A nanobody against a Bradyrhizobium DUF6894 domain-containing protein

Target, the DUF6894 domain-containing protein from Bradyrhizobium: MRHYYFDIRDGDTLQTDDEGRELSSFEAMQEEATLTLAEMALDAMGKRGADHRMSIQVRDDRGSLLKVRWTFEIERLQHSEENSAT

Starting nanobody, numbered sequentially rather than by an antibody scheme: EVQLVESGGGLVQPGRSLTLSCAASGFTVSTQTTGWYRQAPGKQRELVAAIAGGNILSADSVKGRFTISRDNAKNSIYLQMNSLRPEDTALYYCAARDKSRGYRRYWGQGTQVTVSS

Predicted complex (target, then binder):
Amino acid sequence: MRHYYFDIRDGDTLQTDDEGRELSSFEAMQEEATLTLAEMALDAMGKRGADHRMSIQVRDDRGSLLKVRWTFEIERLQHSEENSAT
Amino acid sequence: EVQLVESGGGLVQPGRSLTLSCAASGFTVSTQTTGWYRQAPGKQRELVAAIAGGNILSADSVKGRFTISRDNAKNSIYLQMNSLRPEDTALYYCAARDKSRGYRRYWGQGTQVTVSS
Repeated sequence: MRHYYFDIRDGDTLQTDDEGRELSSFEAMQEEATLTLAEMALDAMGKRGADHRMSIQVRDDRGSLLKVRWTFEIERLQHSEENSAT
Repeated sequence: EVQLVESGGGLVQPGRSLTLSCAASGFTVSTQTTGWYRQAPGKQRELVAAIAGGNILSADSVKGRFTISRDNAKNSIYLQMNSLRPEDTALYYCAARDKSRGYRRYWGQGTQVTVSS
């Protein structure tokens, strides 16, 4: 078991993890970071928004170990059906 | 204090159905990311299905067979499991994330599902 800290960046907002959590391996830590980011992305898609960037940086008491990043962009193309149909 | 209590597990024959329930206290299920995970013997815990922001995420291995839902009035989360297979045998965990604390995950104690003929 090792103690890891998961710092979360959501756009311009940084949420520093002061409590940390115990995980059994580097692989378990990487899996937790990846899954957490996927669930954050799913949560963000339930809200109305255009572009979105999120990341998780994992560190232990010795330094940074891993960063996972997710970027979402919407590009409006010409001739929207919403403008025509209603 | 967040508490999650699973129920509804058991021994069933292949092809049958089960409904798992998770009663939550210490948070409101409609405002947090909630889901079901499972761990088979000798394997890592894996996501089964989750609800976040009005969206549903499911593992490919259970798509079309398992349905996650919630009842906000009972503050509860459900997993409807249909067409059960022996490979679905696992300890099933309810989980929730606290968005205000870095999406930190909280776990229930788990409920055993065993699919065997």

All structures and binding effects described here came from computation, and none was measured.

Trial 1. The variant with Ala52 to Asp and Arg101 to Ser showed a predicted loss in affinity. In the parent, here the starting design, Ala52 of CDR2 grazed target Glu39, Leu42 and Asp43, while Arg101 of CDR3 formed a salt bridge with target Glu19. The variant could not be placed reliably. Adding a carboxylate beside two acids and removing a positive charge could each have hurt.

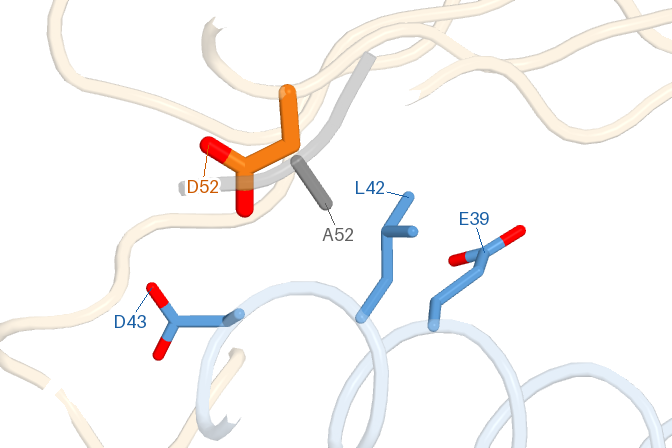
Ala52 to Asp, with the old side chain gray, the new one orange, and target Glu39, Leu42 and Asp43 blue. The close-ups each come from a single predicted structure, whose polar contacts are dashed; only those that persist from model to model count as bonds in the text.

Trial 2. With Ser100 to Pro and Tyr103 to Phe in CDR3, the parent was roughly matched as a predicted binder, and was kept. Tyr103 had rested on target Met40 and hydrogen-bonded to Asp43. In a shifted pose, Phe103, which lacks the hydroxyl, lay against target Phe6, Ile8, Arg21, Glu32, Thr36 and Ile56. Binder position 100 stayed peripheral, while binder Arg97 lost its links to target Glu32 and Thr36, so gains and losses may have cancelled.

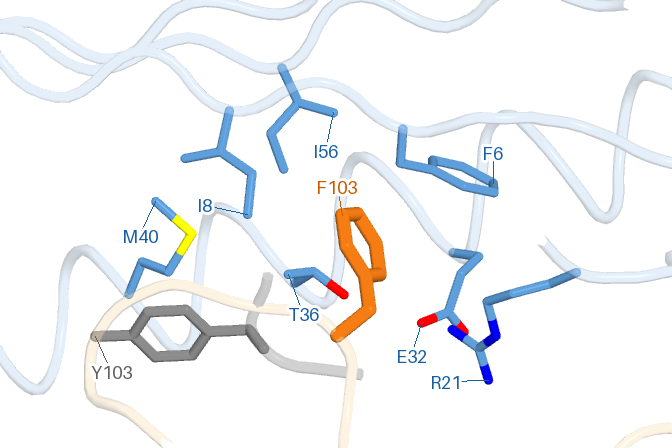
Tyr103 to Phe, with target Phe6, Ile8, Arg21, Glu32, Thr36, Met40 and Ile56.

Trial 3. After Arg97 to Tyr and Arg104 to Lys, modelled engagement of the target waned. Both CDR3 arginines had bridged pairs of target acids: Arg97 reached Glu32 and Glu39, and Arg104 reached Asp17 and Glu19. No dependable pose emerged. Tyrosine lacks the charge and lysine offers fewer hydrogen bonds, so either edit might have contributed.

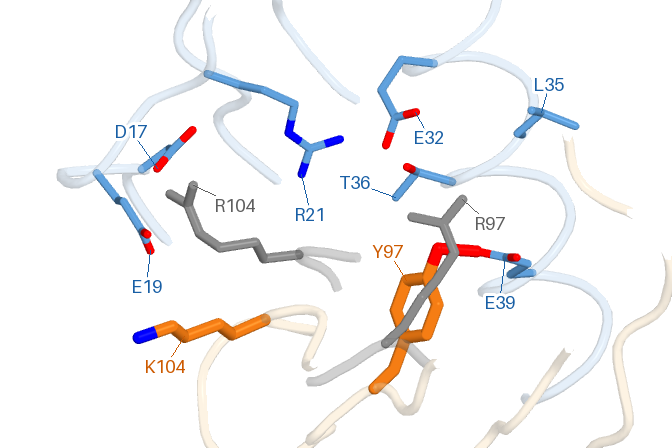
Arg97 to Tyr and Arg104 to Lys, with target Asp17, Glu19, Glu32 and Glu39.

Trial 4. The model estimated that Arg97 to Gly with Ser100 to Ala left binding about the same, and the parent stayed. Glycine gave up the bridges to target Glu32 and Glu39, and binder Arg104 lost target Asp17. In possible compensation, the Ala100 backbone hydrogen-bonded to target Gln15, which serine had only brushed, and binder Arg105 picked up target Leu35 and Glu39.

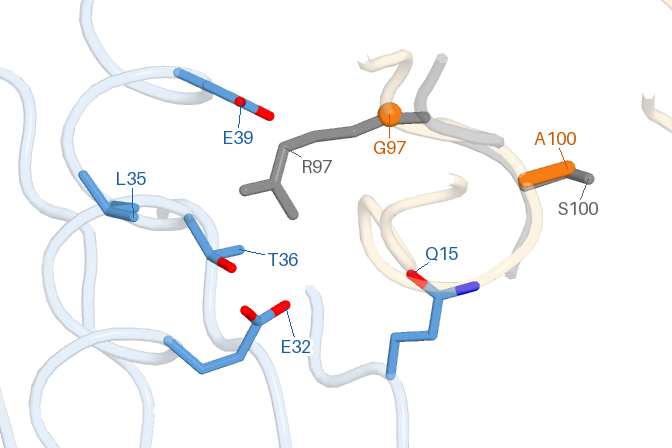
Arg97 to Gly and Ser100 to Ala, with target Gln15, Glu32, Thr36 and Glu39.

Trial 5. The computed affinity of the Asn55 to Gln variant seemed about equal to the parent's, and the edit was not adopted. The longer amide in CDR2 still leaned on target Leu42 but lost the hydrogen bond to its backbone, suggesting that this bond was worth little.

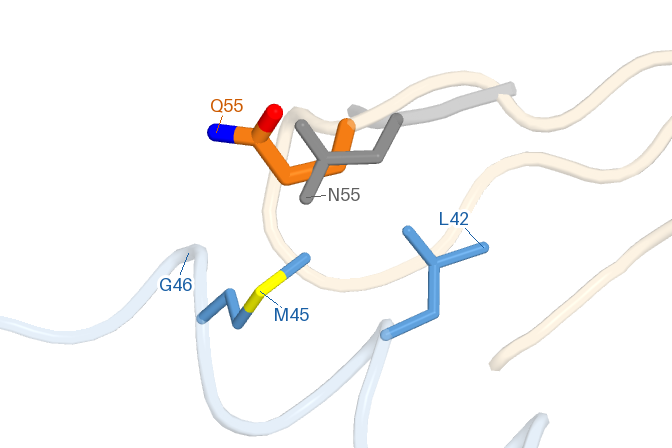
Asn55 to Gln, with target Leu42, Met45 and Gly46.

Trial 6. Arg105 to Phe weakened predicted binding to the target. This CDR3 arginine had paired with Glu32 on a target helix, which an uncharged ring cannot do. The variant's placement was uncertain, but as a single edit it suggested that the positive charge mattered.

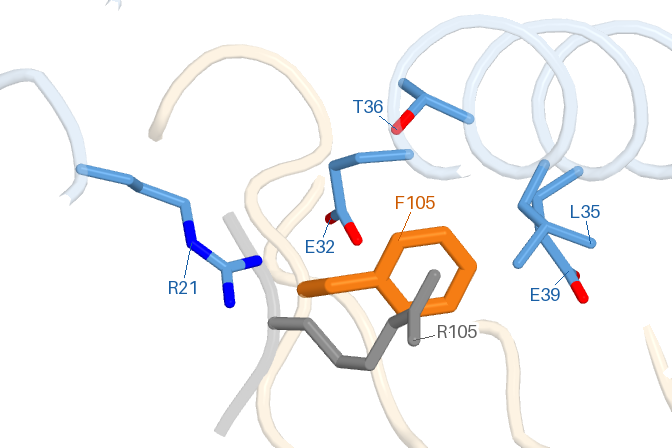
Arg105 to Phe, with target Glu32, Leu35, Thr36 and Glu39.

Trial 7. The Tyr103 to Lys variant, assessed against the target, gave a loss in computed affinity. Tyrosine had contacted target Met40 and Asp43, and the variant had no trustworthy pose. Although lysine might seem a good partner for the acid, the site probably needed a ring's broad packing surface more than another charge.

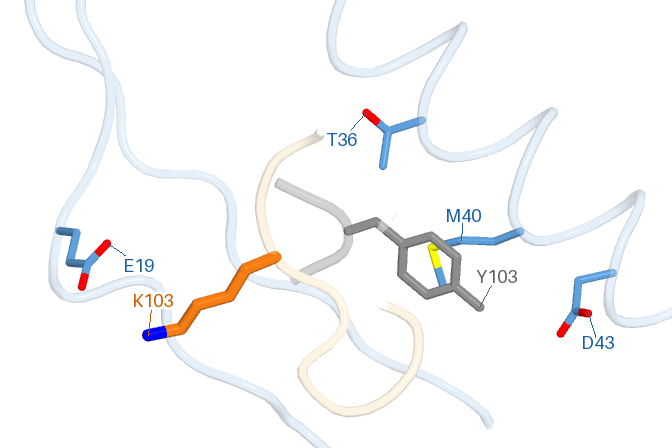
Tyr103 to Lys, with target Glu19, Thr36, Met40 and Asp43.

Trial 8. Against a variant with Leu57 to Phe and Gly102 to Asp, the parent remained the better predicted binder. Leu57 of CDR2 had packed against target Leu42, and the backbone of Gly102 in CDR3 had bonded to target Gln15. The new contacts could not be established. Repulsion from target Asp17 and Glu19 was one plausible cause, and crowding by the phenyl ring another.

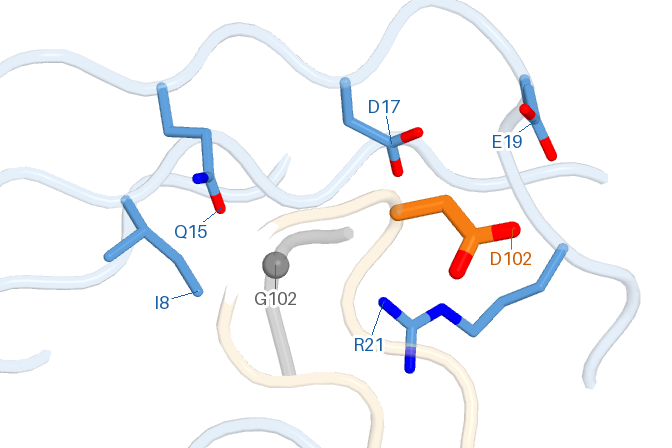
Gly102 to Asp, with the variant laid onto the parent's pose beside target Gln15, Asp17, Glu19 and Arg21.

Trial 9. With Thr33 to Val and Gly102 to Asn, modelled engagement of the target intensified, and this variant became the parent. In CDR1, threonine had packed against target Glu39, whereas valine reached Asp43 as well. The Asn102 side chain hydrogen-bonded to the backbone of target strand residues Phe6 and Gln15 and lay against Gln15 and Asp17, while its own backbone bonded to target Gln15 and Arg21. Binder Arg104 lost its bridge to target Asp17. A neutral amide suits exposed backbone groups, though the two edits could not be credited separately.

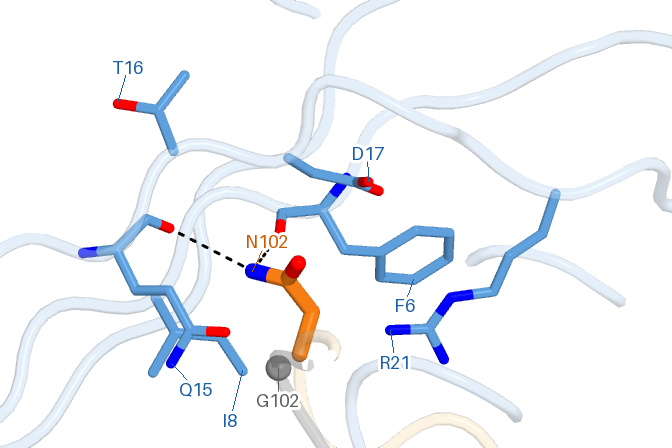
Gly102 to Asn, with target Phe6, Gln15, Asp17 and Arg21.

Trial 10. The model estimated that Arg97 to Tyr with Arg105 to Tyr greatly diminished binding. These arginines had supplied the salt bridges to target Glu32 and Glu39. No reliable pose was found, but removing both charges presumably left those acids without partners, since neither position could cover for the other.

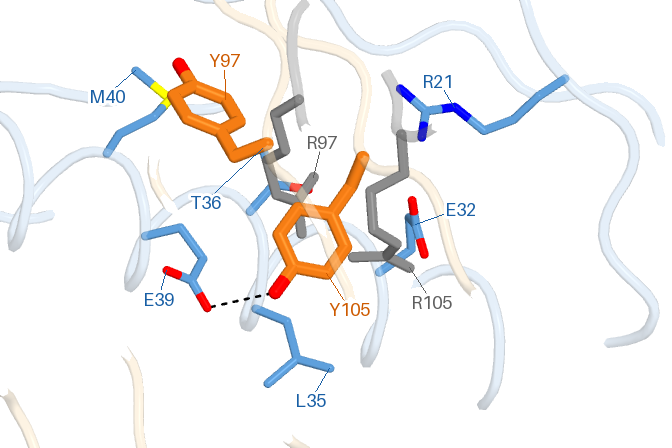
Arg97 to Tyr and Arg105 to Tyr, with target Glu32, Leu35, Thr36 and Glu39.

Trial 11. The predicted affinity of the Leu57 to Pro variant appeared lower than the parent's. Proline kept the contact with target Leu42, but binder framework residues Tyr37 and Leu47 came away from target Leu35. Its rigid ring may have altered how the nanobody sat on the helix, at a cost that a new bridge from binder Arg105 to target Glu39 did not repay.

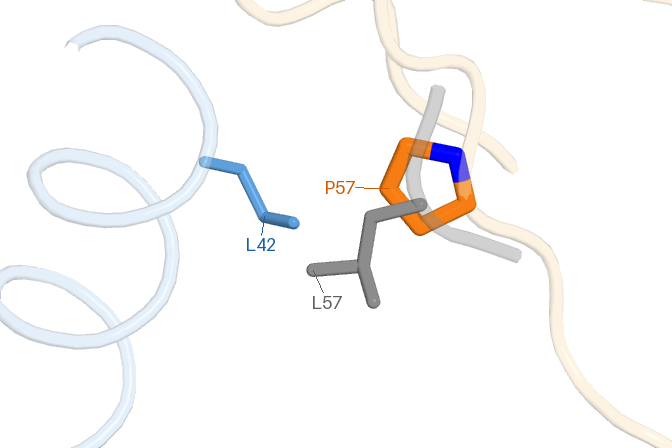
Leu57 to Pro, with target Leu42.

Trial 12. Tyr103 to His strengthened predicted binding and was carried forward. In the parent, tyrosine had packed against target Ile8, Thr36 and Met40 and hydrogen-bonded to Asp43. Histidine kept only Ile8 and Met40. Elsewhere, binder Ala50 gained contact with target Glu39, and binder Asn102 lost its bond to the backbone of target Gln15. These contacts did not explain the gain, though they implied that the hydroxyl was dispensable.

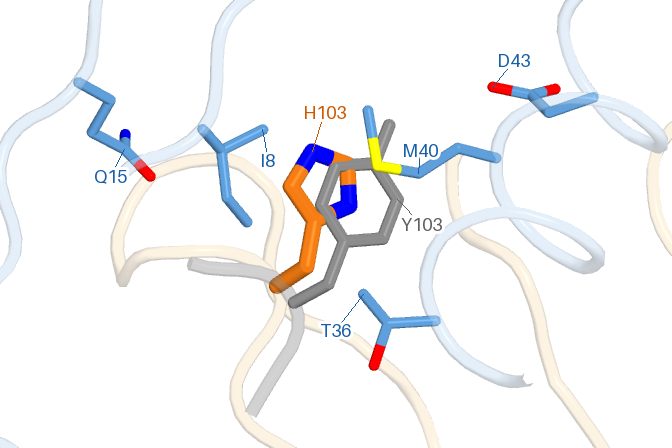
Tyr103 to His, with target Ile8, Thr36, Met40 and Asp43.

Trial 13. The variant with Val33 to Lys and Arg104 to Tyr showed a large loss in computed affinity. It took a different pose, in which Lys33 bridged target Glu32 and Glu39 and bonded to Thr36, in place of valine's packing on Glu39 and Asp43. Tyr104 found no lasting partner, whereas arginine had held the target loop at Asp17, Glu19 and Gly20. The new salt bridges apparently could not make up for the arrangement that was lost.

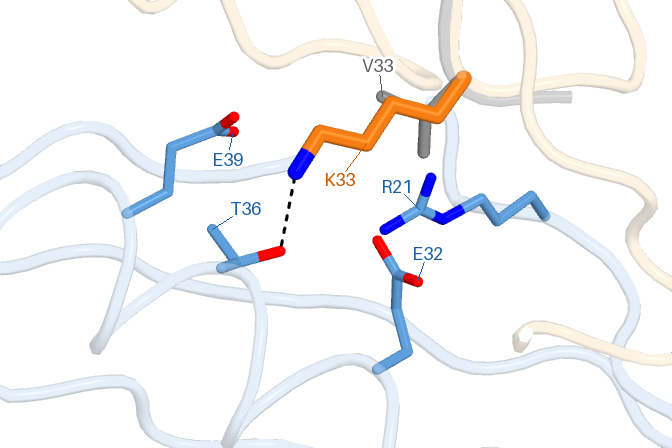
Val33 to Lys, with the old binder laid onto the new pose beside target Arg21, Glu32, Thr36 and Glu39.

Trial 14. With Asn55 to Met and Arg101 to His, the parent was approximately matched as a modelled binder, and neither edit was retained. Met55 exchanged a hydrogen bond to the target backbone for wider packing across target Leu42, Met45 and Gly46. His101 replaced the salt bridge to target Glu19 with a hydrogen bond. Each position kept its partner through different chemistry, which may explain the tolerance.

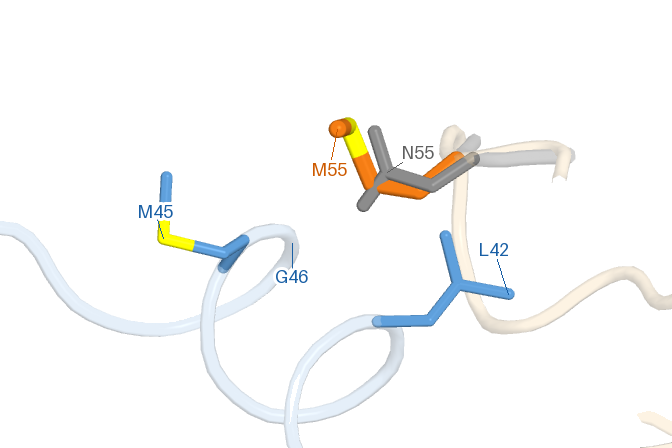
Asn55 to Met, with target Leu42, Met45 and Gly46.

Trial 15. After Arg97 to Asn and Asn102 to Arg, predicted engagement of the target waned sharply. Asn97 still touched target Glu39 but formed no salt bridges. Arg102 made a hydrogen bond to the backbone of target Thr16 in place of asparagine's network with target Phe6, Ile8, Gln15, Asp17 and Arg21. Net charge was unchanged, so the placement and fit of these side chains were the likelier problem.

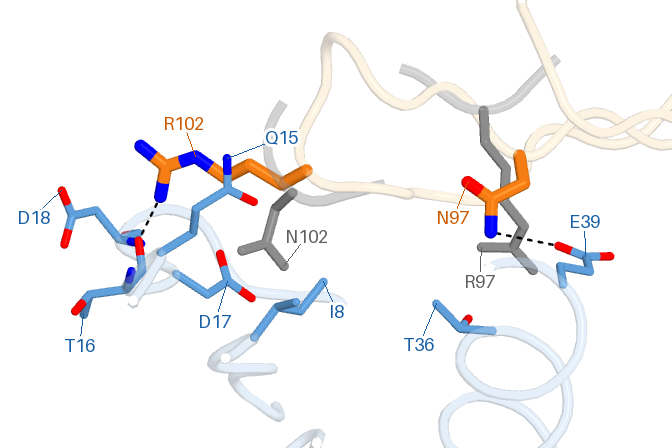
Asn102 to Arg and Arg97 to Asn, with target Gln15, Thr16, Asp17, Thr36 and Glu39.

Trial 16. The model estimated that Val33 to Ala diminished binding. Valine had fitted against target Glu39 and Asp43, while alanine scarcely reached Glu39. Binder Arg97 also lost its bridge to target Glu32, although new hydrogen bonds formed elsewhere. This single edit suggested that valine's branched bulk filled useful space against the helix, even between acidic residues.

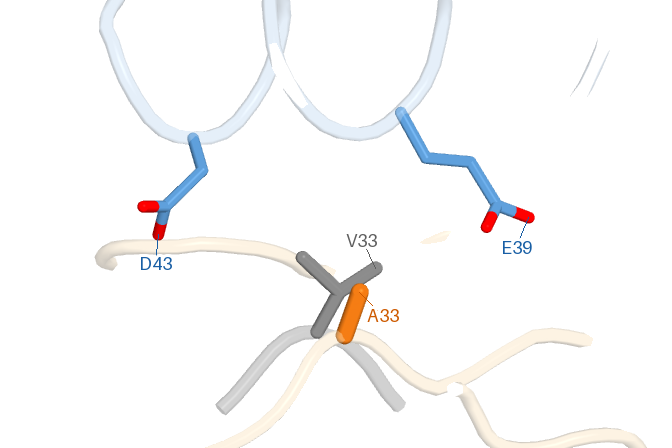
Val33 to Ala, with target Glu39 and Asp43.

Trial 17. With Ser100 to Ala and His103 to Trp, computed affinity appeared higher than the parent's, and the variant became the new parent. Binder position 100 only skimmed target Gln15 before and after. Tryptophan kept histidine's contacts with target Ile8 and Met40 and extended over Thr36, Glu39 and Asp43. The broad indole, spanning strand and helix, was the more plausible source of the gain, although it was not tested alone.

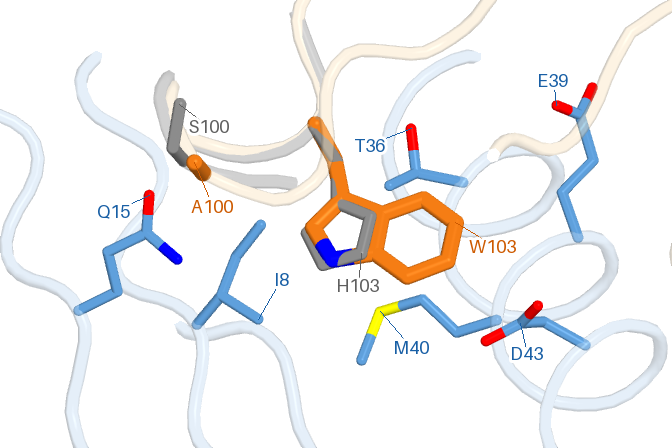
His103 to Trp and Ser100 to Ala, with target Ile8, Gln15, Thr36, Glu39, Met40 and Asp43.

Trial 18. Val33 to Thr with Trp103 to Tyr greatly weakened predicted binding. Both edits restored starting residues. Each position lost its packing against target Asp43, and position 103 also lost target Glu39. Binder Gly53 and Asn55 regained hydrogen bonds to target Asp43 and Leu42, respectively, but these seemed a poor exchange for close packing along the helix.

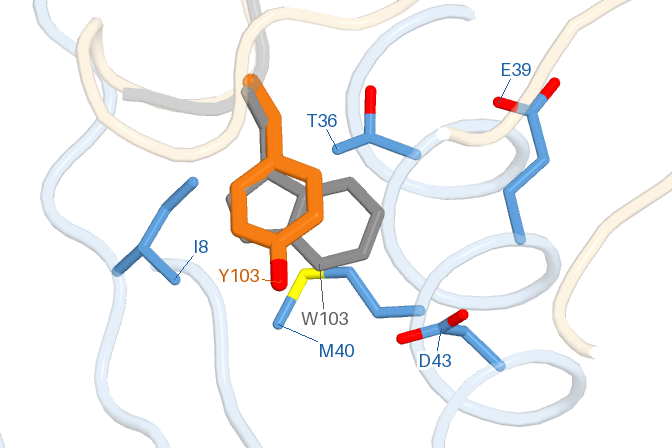
Trp103 to Tyr, with target Ile8, Thr36, Glu39, Met40 and Asp43.

Trial 19. The variant with Arg97 to Thr and Asn102 to Met gave a loss in predicted affinity. Thr97 offered a hydrogen bond to target Glu39 where arginine had bridged both Glu32 and Glu39. Met102 lay against target Ile8, Gln15 and Asp17 but lacked the amide's bonds to target Phe6 and Arg21. Binder Arg105 reached target Glu39, as in trials 4 and 15, so that adjustment alone was evidently no guarantee of compensation.

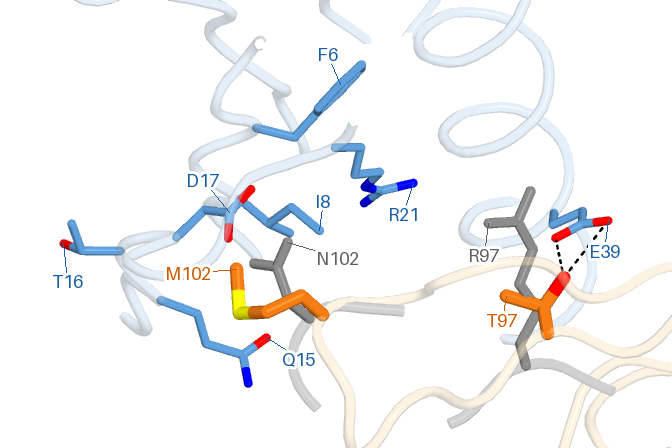
Asn102 to Met and Arg97 to Thr, with target Phe6, Ile8, Gln15, Asp17, Arg21 and Glu39.

The best design overall was the variant from trial 17: EVQLVESGGGLVQPGRSLTLSCAASGFTVSTQVTGWYRQAPGKQRELVAAIAGGNILSADSVKGRFTISRDNAKNSIYLQMNSLRPEDTALYYCAARDKARNWRRYWGQGTQVTVSS

It differed from the start by Thr33 to Val, Ser100 to Ala, Gly102 to Asn and Tyr103 to Trp. It was predicted to bind far better than the starting nanobody, with moderate confidence in the modelled interface.

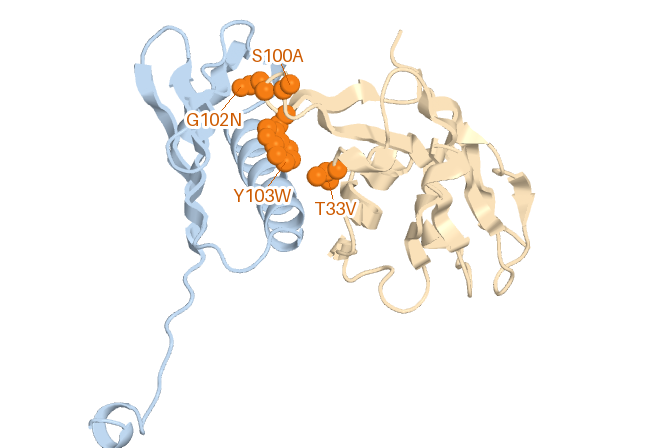
The final complex, with the target pale blue, the binder pale orange and the side chains that differ from the start as orange spheres.

The predictions favored a binder that packed closely along the target's helical face from Glu32 to Asp43. Binder position 103 called for an aromatic ring, with tryptophan in the best design, and position 33 did best with valine. Binder Tyr37 and Leu47 covered target Leu35, while binder Ala52, Asn55 and Leu57 gathered around target Leu42. At binder position 102, the favored designs had asparagine, a short neutral amide able to hydrogen-bond to the target's strands.

Around this core, the predictions favored well-placed arginines: binder Arg97 and Arg105 facing the acids of the helix, and Arg104 facing target Asp17 and Glu19. Arg97 was replaced without loss only once, by glycine alongside Ala100. Binder positions 55 and 100 were more tolerant, and 101 accepted histidine in a paired edit. Individually, alanine at 33, proline at 57, lysine at 103 and phenylalanine at 105 were disfavored. Paired edits argued, less directly, against adding acids near this acidic surface, removing both helix-facing arginines, or giving up the amide at 102.